User: The target is ribosomal protein S3 from Sorangium: MSTRALLRVSLALLLATAGCDSAAEDDGSQPAPSASELPCETGEPMIRTDLFFGLDRFEEPPVTAEEWQDFVDTAVTPRFEDGLTQFDVDGQYLATTGELIHEDSRLIMLLHDGGQSASDAIDAIREEYKARFDQESVLRIDEPVCVDF

The starting minibinder is: MRAKYVAVVELYRSGHVHLWRANDLEGLIELAEDAVREELPGAEVYAYRDDRYAYIAFYYEDGEARATISVYDSKEVYQ

Predicted structure:
């Protein structure tokens, strides 16, 4: 909890500014750090990137497990040779009617140092997926984390 | 065309991950919290929220997070 709470407080300071009391930026507080500036109690500061890949296709069968694994092997692994973690994801859209609309997806979780080379490789993976499977988007979420190997 | 909000729900013991999208922030948070509380009855919460982000961690007395909900404004993530 404490490592997660420290990270959340730092992120909150980065995000909580415009409509808030100016006292939230008092002289004693530090600006929210980048990933490389996070105070880690243990481990090293890194960036966790989550990539969410939709499996549904317009007027085609969903991306199959074989197609998915081929994409990972040819597009992801060569760019992140140190490894990656995959997850099956329940994706859902909450319609204004209150109905949940199901959207199958996959998650790839990457750890990296936040450099431009890593960011460019991530975006190349996203563009290759969109082109290969006619997808409109691949959601990317970056989060600073403390990692202890 | 895209939803205004994205929620990532992680259940650490089971390894389950949910990705939810919605235009209704309060409804999204309520559904995500309800889903976690069904799996983690009686868990304590730490919650933070501003106008762009919401975070809820669920834990027991040992202080380790058992689940998290992270809600992003879609403008704050790459799609």
């Amino acid at each position: 909890m404490s490592t997660r709470a420290l990270l959340r407080v730092s992120l909150a300071l980065l995000l909580a500014t415009a409509g808030c009391d100016s006292a939230a930026e008092d002289d004693g507080s530090q600006p929210a750090p980048s990933a490389s500036e996070l105070p880690c109690e243990t481990g090293e500061p890194m960036i966790r990137t989550d990539l969410f890949f939709g499996l549904d296709r317009f007027e085609e069968p969903p991306v199959t497990a074989e197609e998915w694994q081929d994409f990972v092997d040819t597009a992801v692994t060569p760019r992140f040779e140190d490894g990656l973690t995959q997850f099956d994801v329940d994706g859902q859209y909450l319609a204004t009617t209150g109905e949940l609309i199901h959207e199958d997806s996959r998650l790839i979780m990457l750890l990296h140092d936040g450099g431009q080379s890593a960011s460019d490789a991530i975006d190349a993976i996203r563009e290759e997926y969109k082109a290969r499977f006619d997808q409109e988007s691949v959601l990317r979420i970056d989060e600073p984390v403390c990692v202890d190997f | 065309m895209r939803a205004k909000y994205v929620a990532v729900v992680e259940l650490y013991r089971s390894g389950h991950v949910h990705l939810w999208r919605a235009n209704d922030l309060e409804g999204l948070i309520e559904l995500a919290e309800d889903a976690v509380r069904e799996e983690l009855p009686g868990a304590e919460v730490y919650a933070y929220r501003d106008d762009r982000y919401a975070y809820i961690a669920f834990y027991y007395e040992d202080g380790e997070a058992r689940a998290t909900i992270s809600v992003y404004d879609s403008k704050e993530v790459y799609q």

Reply: All structures and binding outcomes here are computational predictions, and none has been measured.

User: Does the binder swap T68R weaken or strengthen binding to the target?

Reply: It greatly strengthens predicted binding. On binder strand 5, T68 has no lasting contact, whereas R68 forms a salt bridge with target E143 as the binder repositions. That pairing probably outweighs the like charge of nearby target R48. This mutant becomes the template, the design that further swaps build on and are compared with.

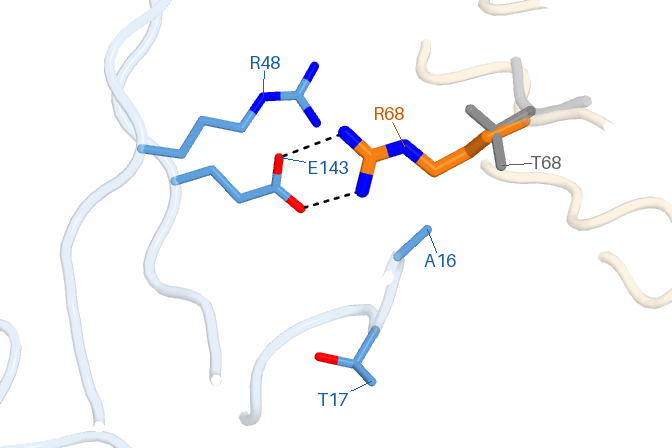
T68R is shown with target A16, T17, R48 and E143, with the old side chain gray and overlaid on the new pose, the new one orange and target residues blue. Dashes in these pictures mark polar contacts in a single prediction; the text counts only contacts that most of the models share.

User: Does R21L with N23Q improve complementarity at the interface?

Reply: No, predicted binding worsens. On binder strand 2, L21 keeps the backbone hydrogen bonds to target Q92 and L94 but loses arginine's salt bridge to E103. Binder loop residue 23 only grazes target Y93 and T96 either way. The lost bridge is a plausible cause, though this pair alone cannot establish it.

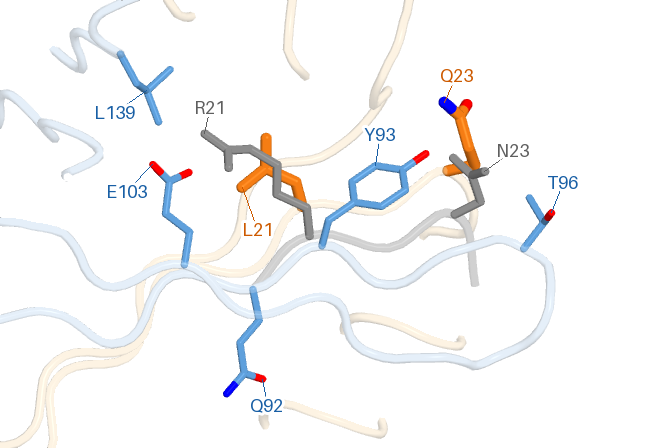
R21L and N23Q are shown with target Q92, Y93, T96, E103 and L139.

User: Is binding diminished in the Y72T mutant?

Reply: Yes, sharply, in the prediction. Y72 on binder strand 5 rests against target I141, and with threonine the binder cannot be placed reliably. The short side chain probably cannot cover that hydrophobic surface as the ring does.

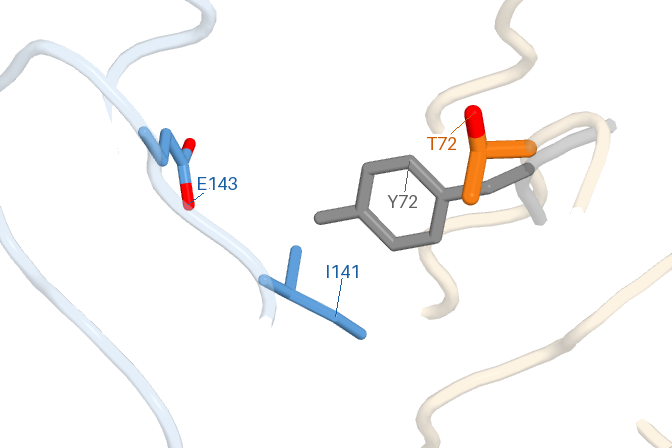
Y72T is overlaid on the template's pose beside target I141 and E143.

User: What is your best estimate of whether V8D strengthens, weakens or preserves binding?

Reply: It weakens it greatly, by this estimate. V8 on binder strand 1 lies against target F52, while the mutant has no dependable docked position. Burying a carboxylate against an aromatic ring is likely costly, since it must shed water without gaining a partner.

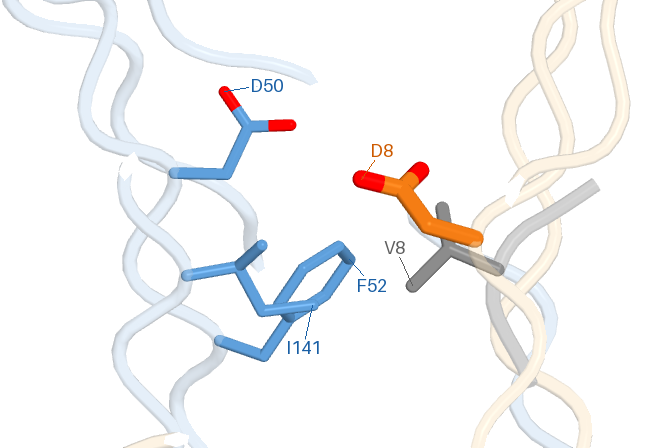
V8D is shown with target D50, F52 and I141.

User: Does R21L alone weaken or strengthen binding?

Reply: It weakens predicted binding. The salt bridge to target E103 and the backbone bond to L94 disappear. Binder L21 now leans on target Y93, and binder W20 gains a hydrogen bond to target Q92, apparently too little compensation. R21L therefore hurts this template even without N23Q.

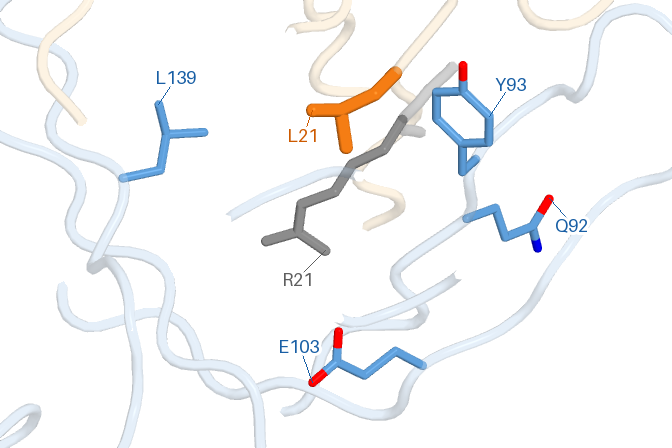
R21L is shown with target Q92, Y93, E103 and L139.

User: Does V77D improve the fit to the target?

Reply: No, modelled binding becomes much worse. V77, in the binder's tail, nestles against target L139 and I141. Aspartate retains only the L139 contact, and binder Y78 loses its backbone pairing with target R140. A charge on this hydrophobic patch seems to unsettle the tail.

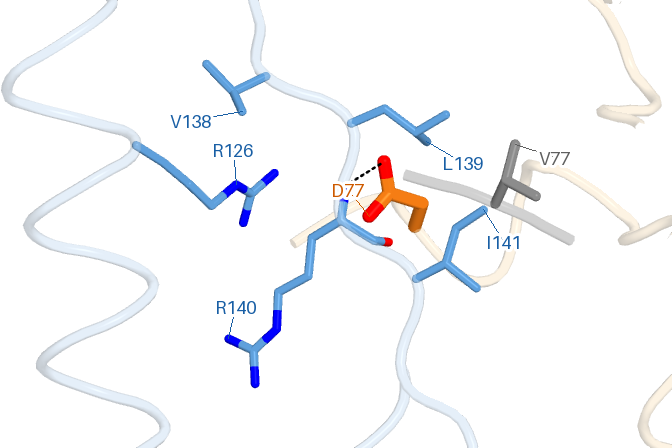
V77D is shown with target R126, V138, L139, R140 and I141.

User: Is binding diminished in the H18Y mutant?

Reply: No, it is predicted to stay about level. H18 on binder strand 2 brushes target V89 and D90, and tyrosine sits more fully against D90. That closer contact brings no clear benefit, so the template keeps histidine.

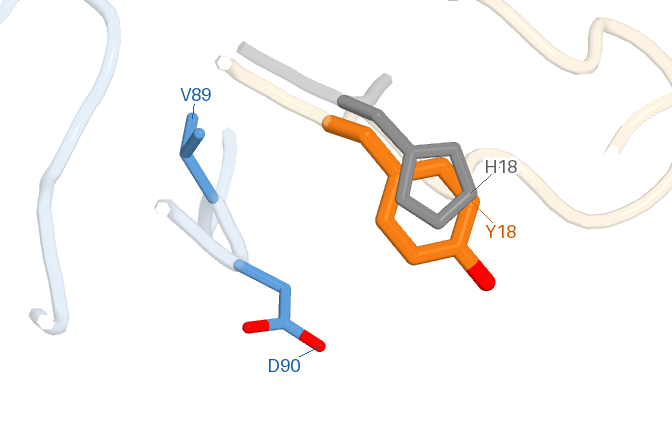
H18Y is shown with target V89 and D90.

User: Would you estimate that V6E with Y72L strengthens, weakens or preserves binding?

Reply: It weakens it severely, by this estimate. In the template, V6 on strand 1 skims target L139 and Y72 covers target I141. The mutant's placement is too uncertain to assign contacts. The new charge near a hydrophobic patch, the missing ring, or both could be responsible.

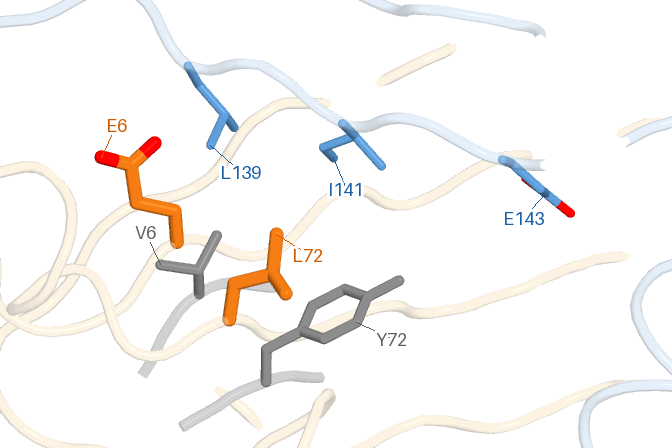
V6E and Y72L are shown with target L139, I141 and E143.

User: Does R52I with R68Q weaken or strengthen binding?

Reply: It greatly weakens computed binding. Binder loop residue 52 has no persistent contact before or after. Q68 gives up the salt bridge to target E143 and merely grazes target R4, while the altered pose puts binder E10 near the like charge of target D50. Losing the bridge probably matters, but R52I may contribute.

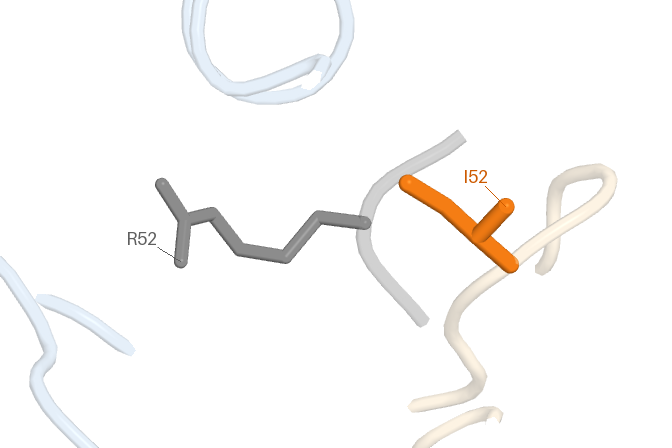
R52I is shown with the old binder overlaid on the new pose and no target residue near enough to draw.

User: Does G27A with Y78R improve complementarity?

Reply: Yes, predicted binding improves. In the binder's tail, R78 preserves tyrosine's backbone hydrogen bonds to target R126 and R140. It adds a salt bridge to target D142 and hydrogen bonds to Q30 and the P31 backbone, which may offset lying against positively charged R140. On binder helix 1, residue 27 only brushes target L94 either way. The contacts point toward Y78R, although neither swap is isolated. Both enter the template.

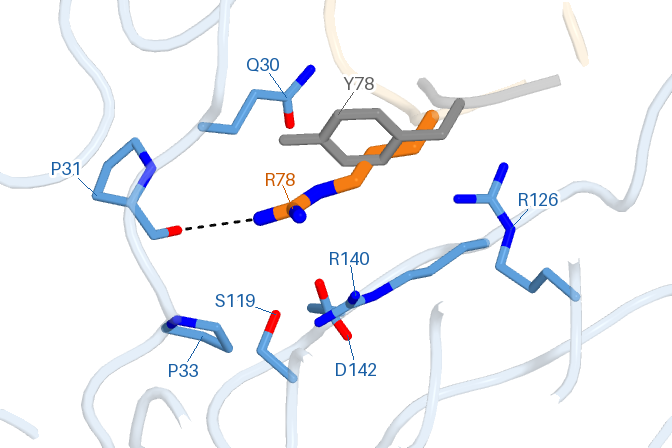
Y78R is shown with target Q30, P31, P33, S119, R126, R140 and D142.

User: Is binding diminished in the Y72I mutant?

Reply: Yes, predicted binding falls steeply. Isoleucine scarcely reaches target I141, where tyrosine makes firm contact. Hydrophobicity alone seems insufficient at binder position 72, and the threonine and leucine mutants also fit a need for the ring's reach and broad face.

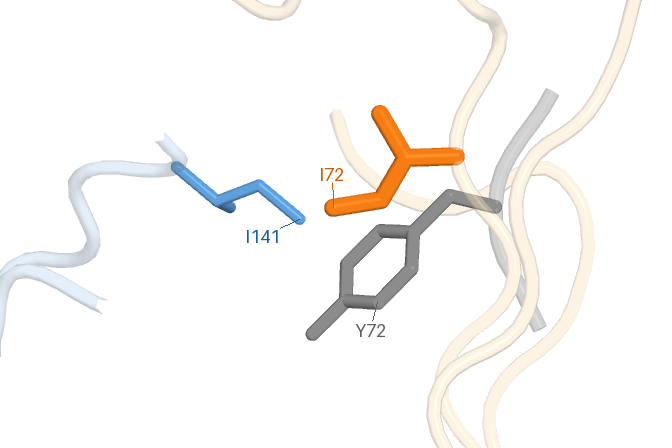
Y72I is shown with target I141.

User: What is your estimate for I56R: stronger, weaker or preserved binding?

Reply: Preserved, by this estimate. I56 on binder strand 4 has no regular target partner. Arginine forms a salt bridge to target E143, but binder L19 loses contact with target L139. The gain and loss may cancel, and the template keeps I56.

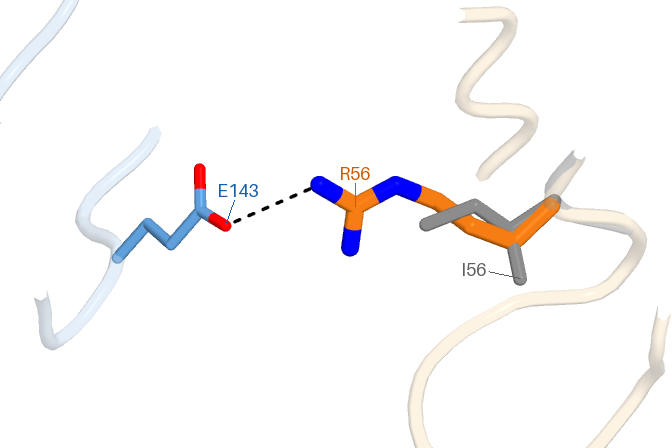
I56R is shown with target E143, the old binder overlaid on the new pose.

User: Does Q79S weaken or strengthen binding?

Reply: It weakens it in the prediction. The binder's terminal residue hydrogen bonds to target R126 through its backbone, with either side chain. The binder moves, but the contacts do not explain the decline.

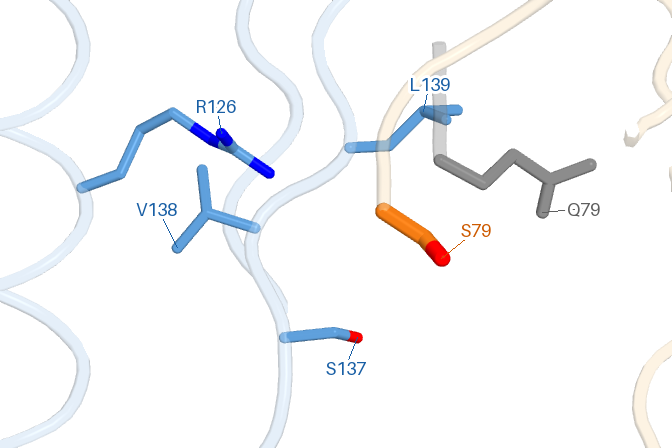
Q79S is shown with target R126, S137, V138 and L139.

User: Does M1W improve the fit at the interface?

Reply: No, modelled binding worsens. M1, at the binder's N terminus, touches target Y93 and I101, while tryptophan keeps only Y93. Flexible methionine may suit this spot better than a rigid ring, even though binder Y53 gains a hydrogen bond to target E143 in the mutant.

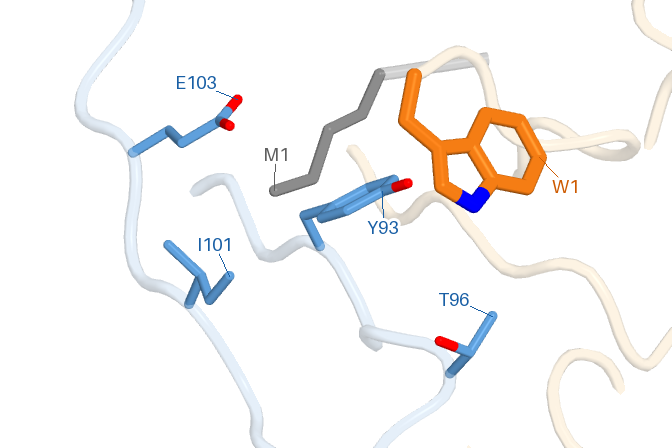
M1W is shown with target Y93, T96, I101 and E103.

User: Is binding diminished with E76M and V77K together?

Reply: Yes, heavily, by prediction. Binder tail residue 76 makes no lasting contact in either form, and K77 abandons valine's hold on target L139 and I141. Binder R78 loses its backbone bonds to target R126 and R140, and binder L19 comes off target L139. The resemblance to V77D suggests that position 77 tolerates neither charge, though E76M cannot be cleared.

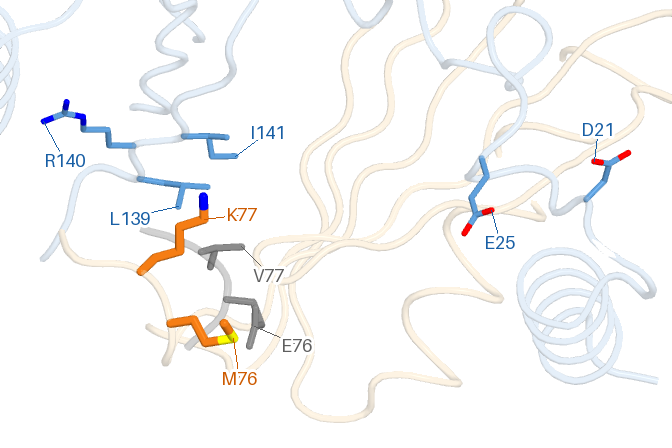
E76M and V77K are shown with target D21, E25, L139, R140 and I141.

User: Do you expect Q79R to strengthen, weaken or preserve binding?

Reply: I expect it to weaken binding greatly. The backbone bond to target R126 survives, and binder Y53 gains a hydrogen bond to target E143, so the contacts offer no clear cause. Repulsion from target R126 is conceivable, but would not account for the decline with serine.

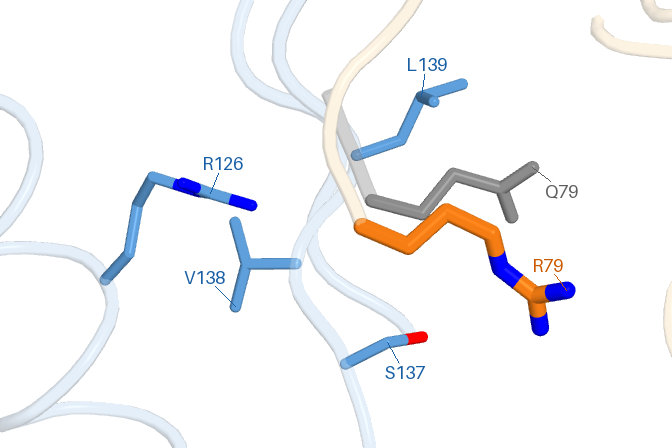
Q79R is shown with target R126, S137, V138 and L139, the old binder overlaid on the new pose.

User: Does W20I weaken or strengthen binding?

Reply: It strengthens predicted binding, and I20 joins the template. Both side chains on binder strand 2 lie against target Q92, so the contacts leave the gain unexplained. One possibility is that isoleucine, which favors β-strands, steadies the stretch that pairs with the target's backbone.

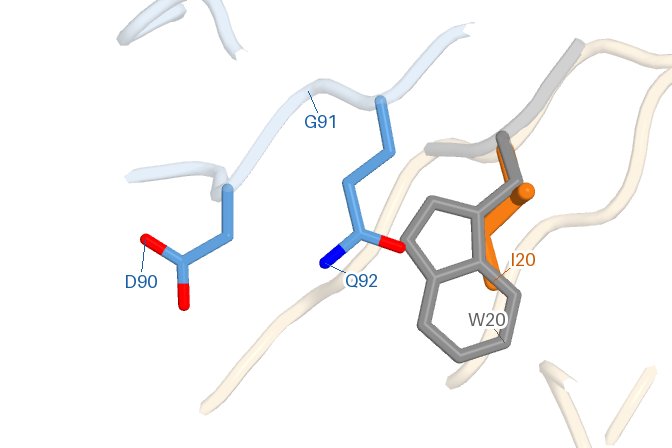
W20I is shown with target D90, G91 and Q92.

User: Does R21L improve complementarity on this template?

Reply: No, predicted binding is essentially unchanged. Leucine keeps the backbone bonds to target Q92 and L94 and adds contact with Y93. Here binder R21 has no salt bridge to target E103 to lose, which may be why the swap is now tolerated. The template retains R21.

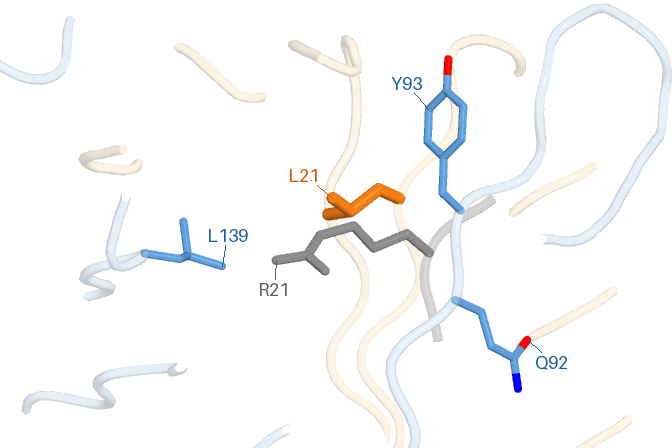
R21L is shown with target Q92, Y93 and L139.

User: Is binding diminished in the H18R mutant?

Reply: No, computed binding is about the same. Binder H18 now rests on target D90, whereas arginine only skims V89, D90 and Q92, and binder A3 loses contact with target Y93. Together with H18Y, this suggests a permissive position. The template stays as it is.

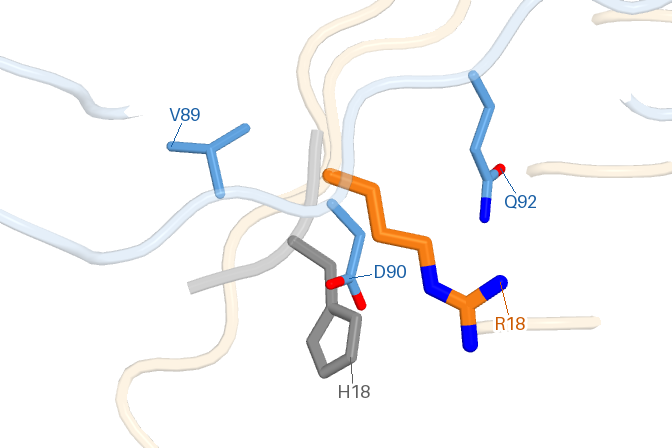
H18R is shown with target V89, D90 and Q92.

User: Which design ranks best overall?

Reply: The template carrying W20I, G27A, T68R and Y78R, which is predicted to bind far better than the start: MRAKYVAVVELYRSGHVHLIRANDLEALIELAEDAVREELPGAEVYAYRDDRYAYIAFYYEDGEARARISVYDSKEVRQ

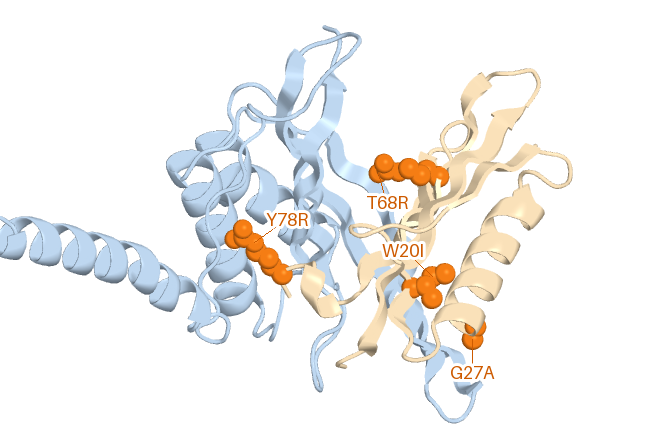
The whole complex is shown with the target pale blue, the binder pale orange and the side chains changed by W20I, G27A, T68R and Y78R as orange spheres.

User: What does this target want from a binder?

Reply: The predictions favor backbone pairing supported by hydrophobic contact. Binder V17, L19 and R21 pair with target D90, Q92 and L94, while the backbone of the binder's tail holds target R126 and R140. Nonpolar binder side chains cover the neighboring surface: V8 and L19 on target F52, V17 on target F87, V89 and L107, and V77 on target L139 and I141. Binder position 72 does best with its aromatic ring.

Around that core, they favor binder arginines at 68 and 78, facing target E143 and D142, although R78 is assessed only alongside A27. They also prefer isoleucine to tryptophan at binder position 20, and retaining M1 and Q79. Position 18 is tolerant, R21 seems to matter when it reaches target E103, and another arginine facing E143 from binder position 56 adds no clear gain. The changes they disfavor most include a charge at binder position 8 or 77, a smaller side chain at 72, and arginine at 79.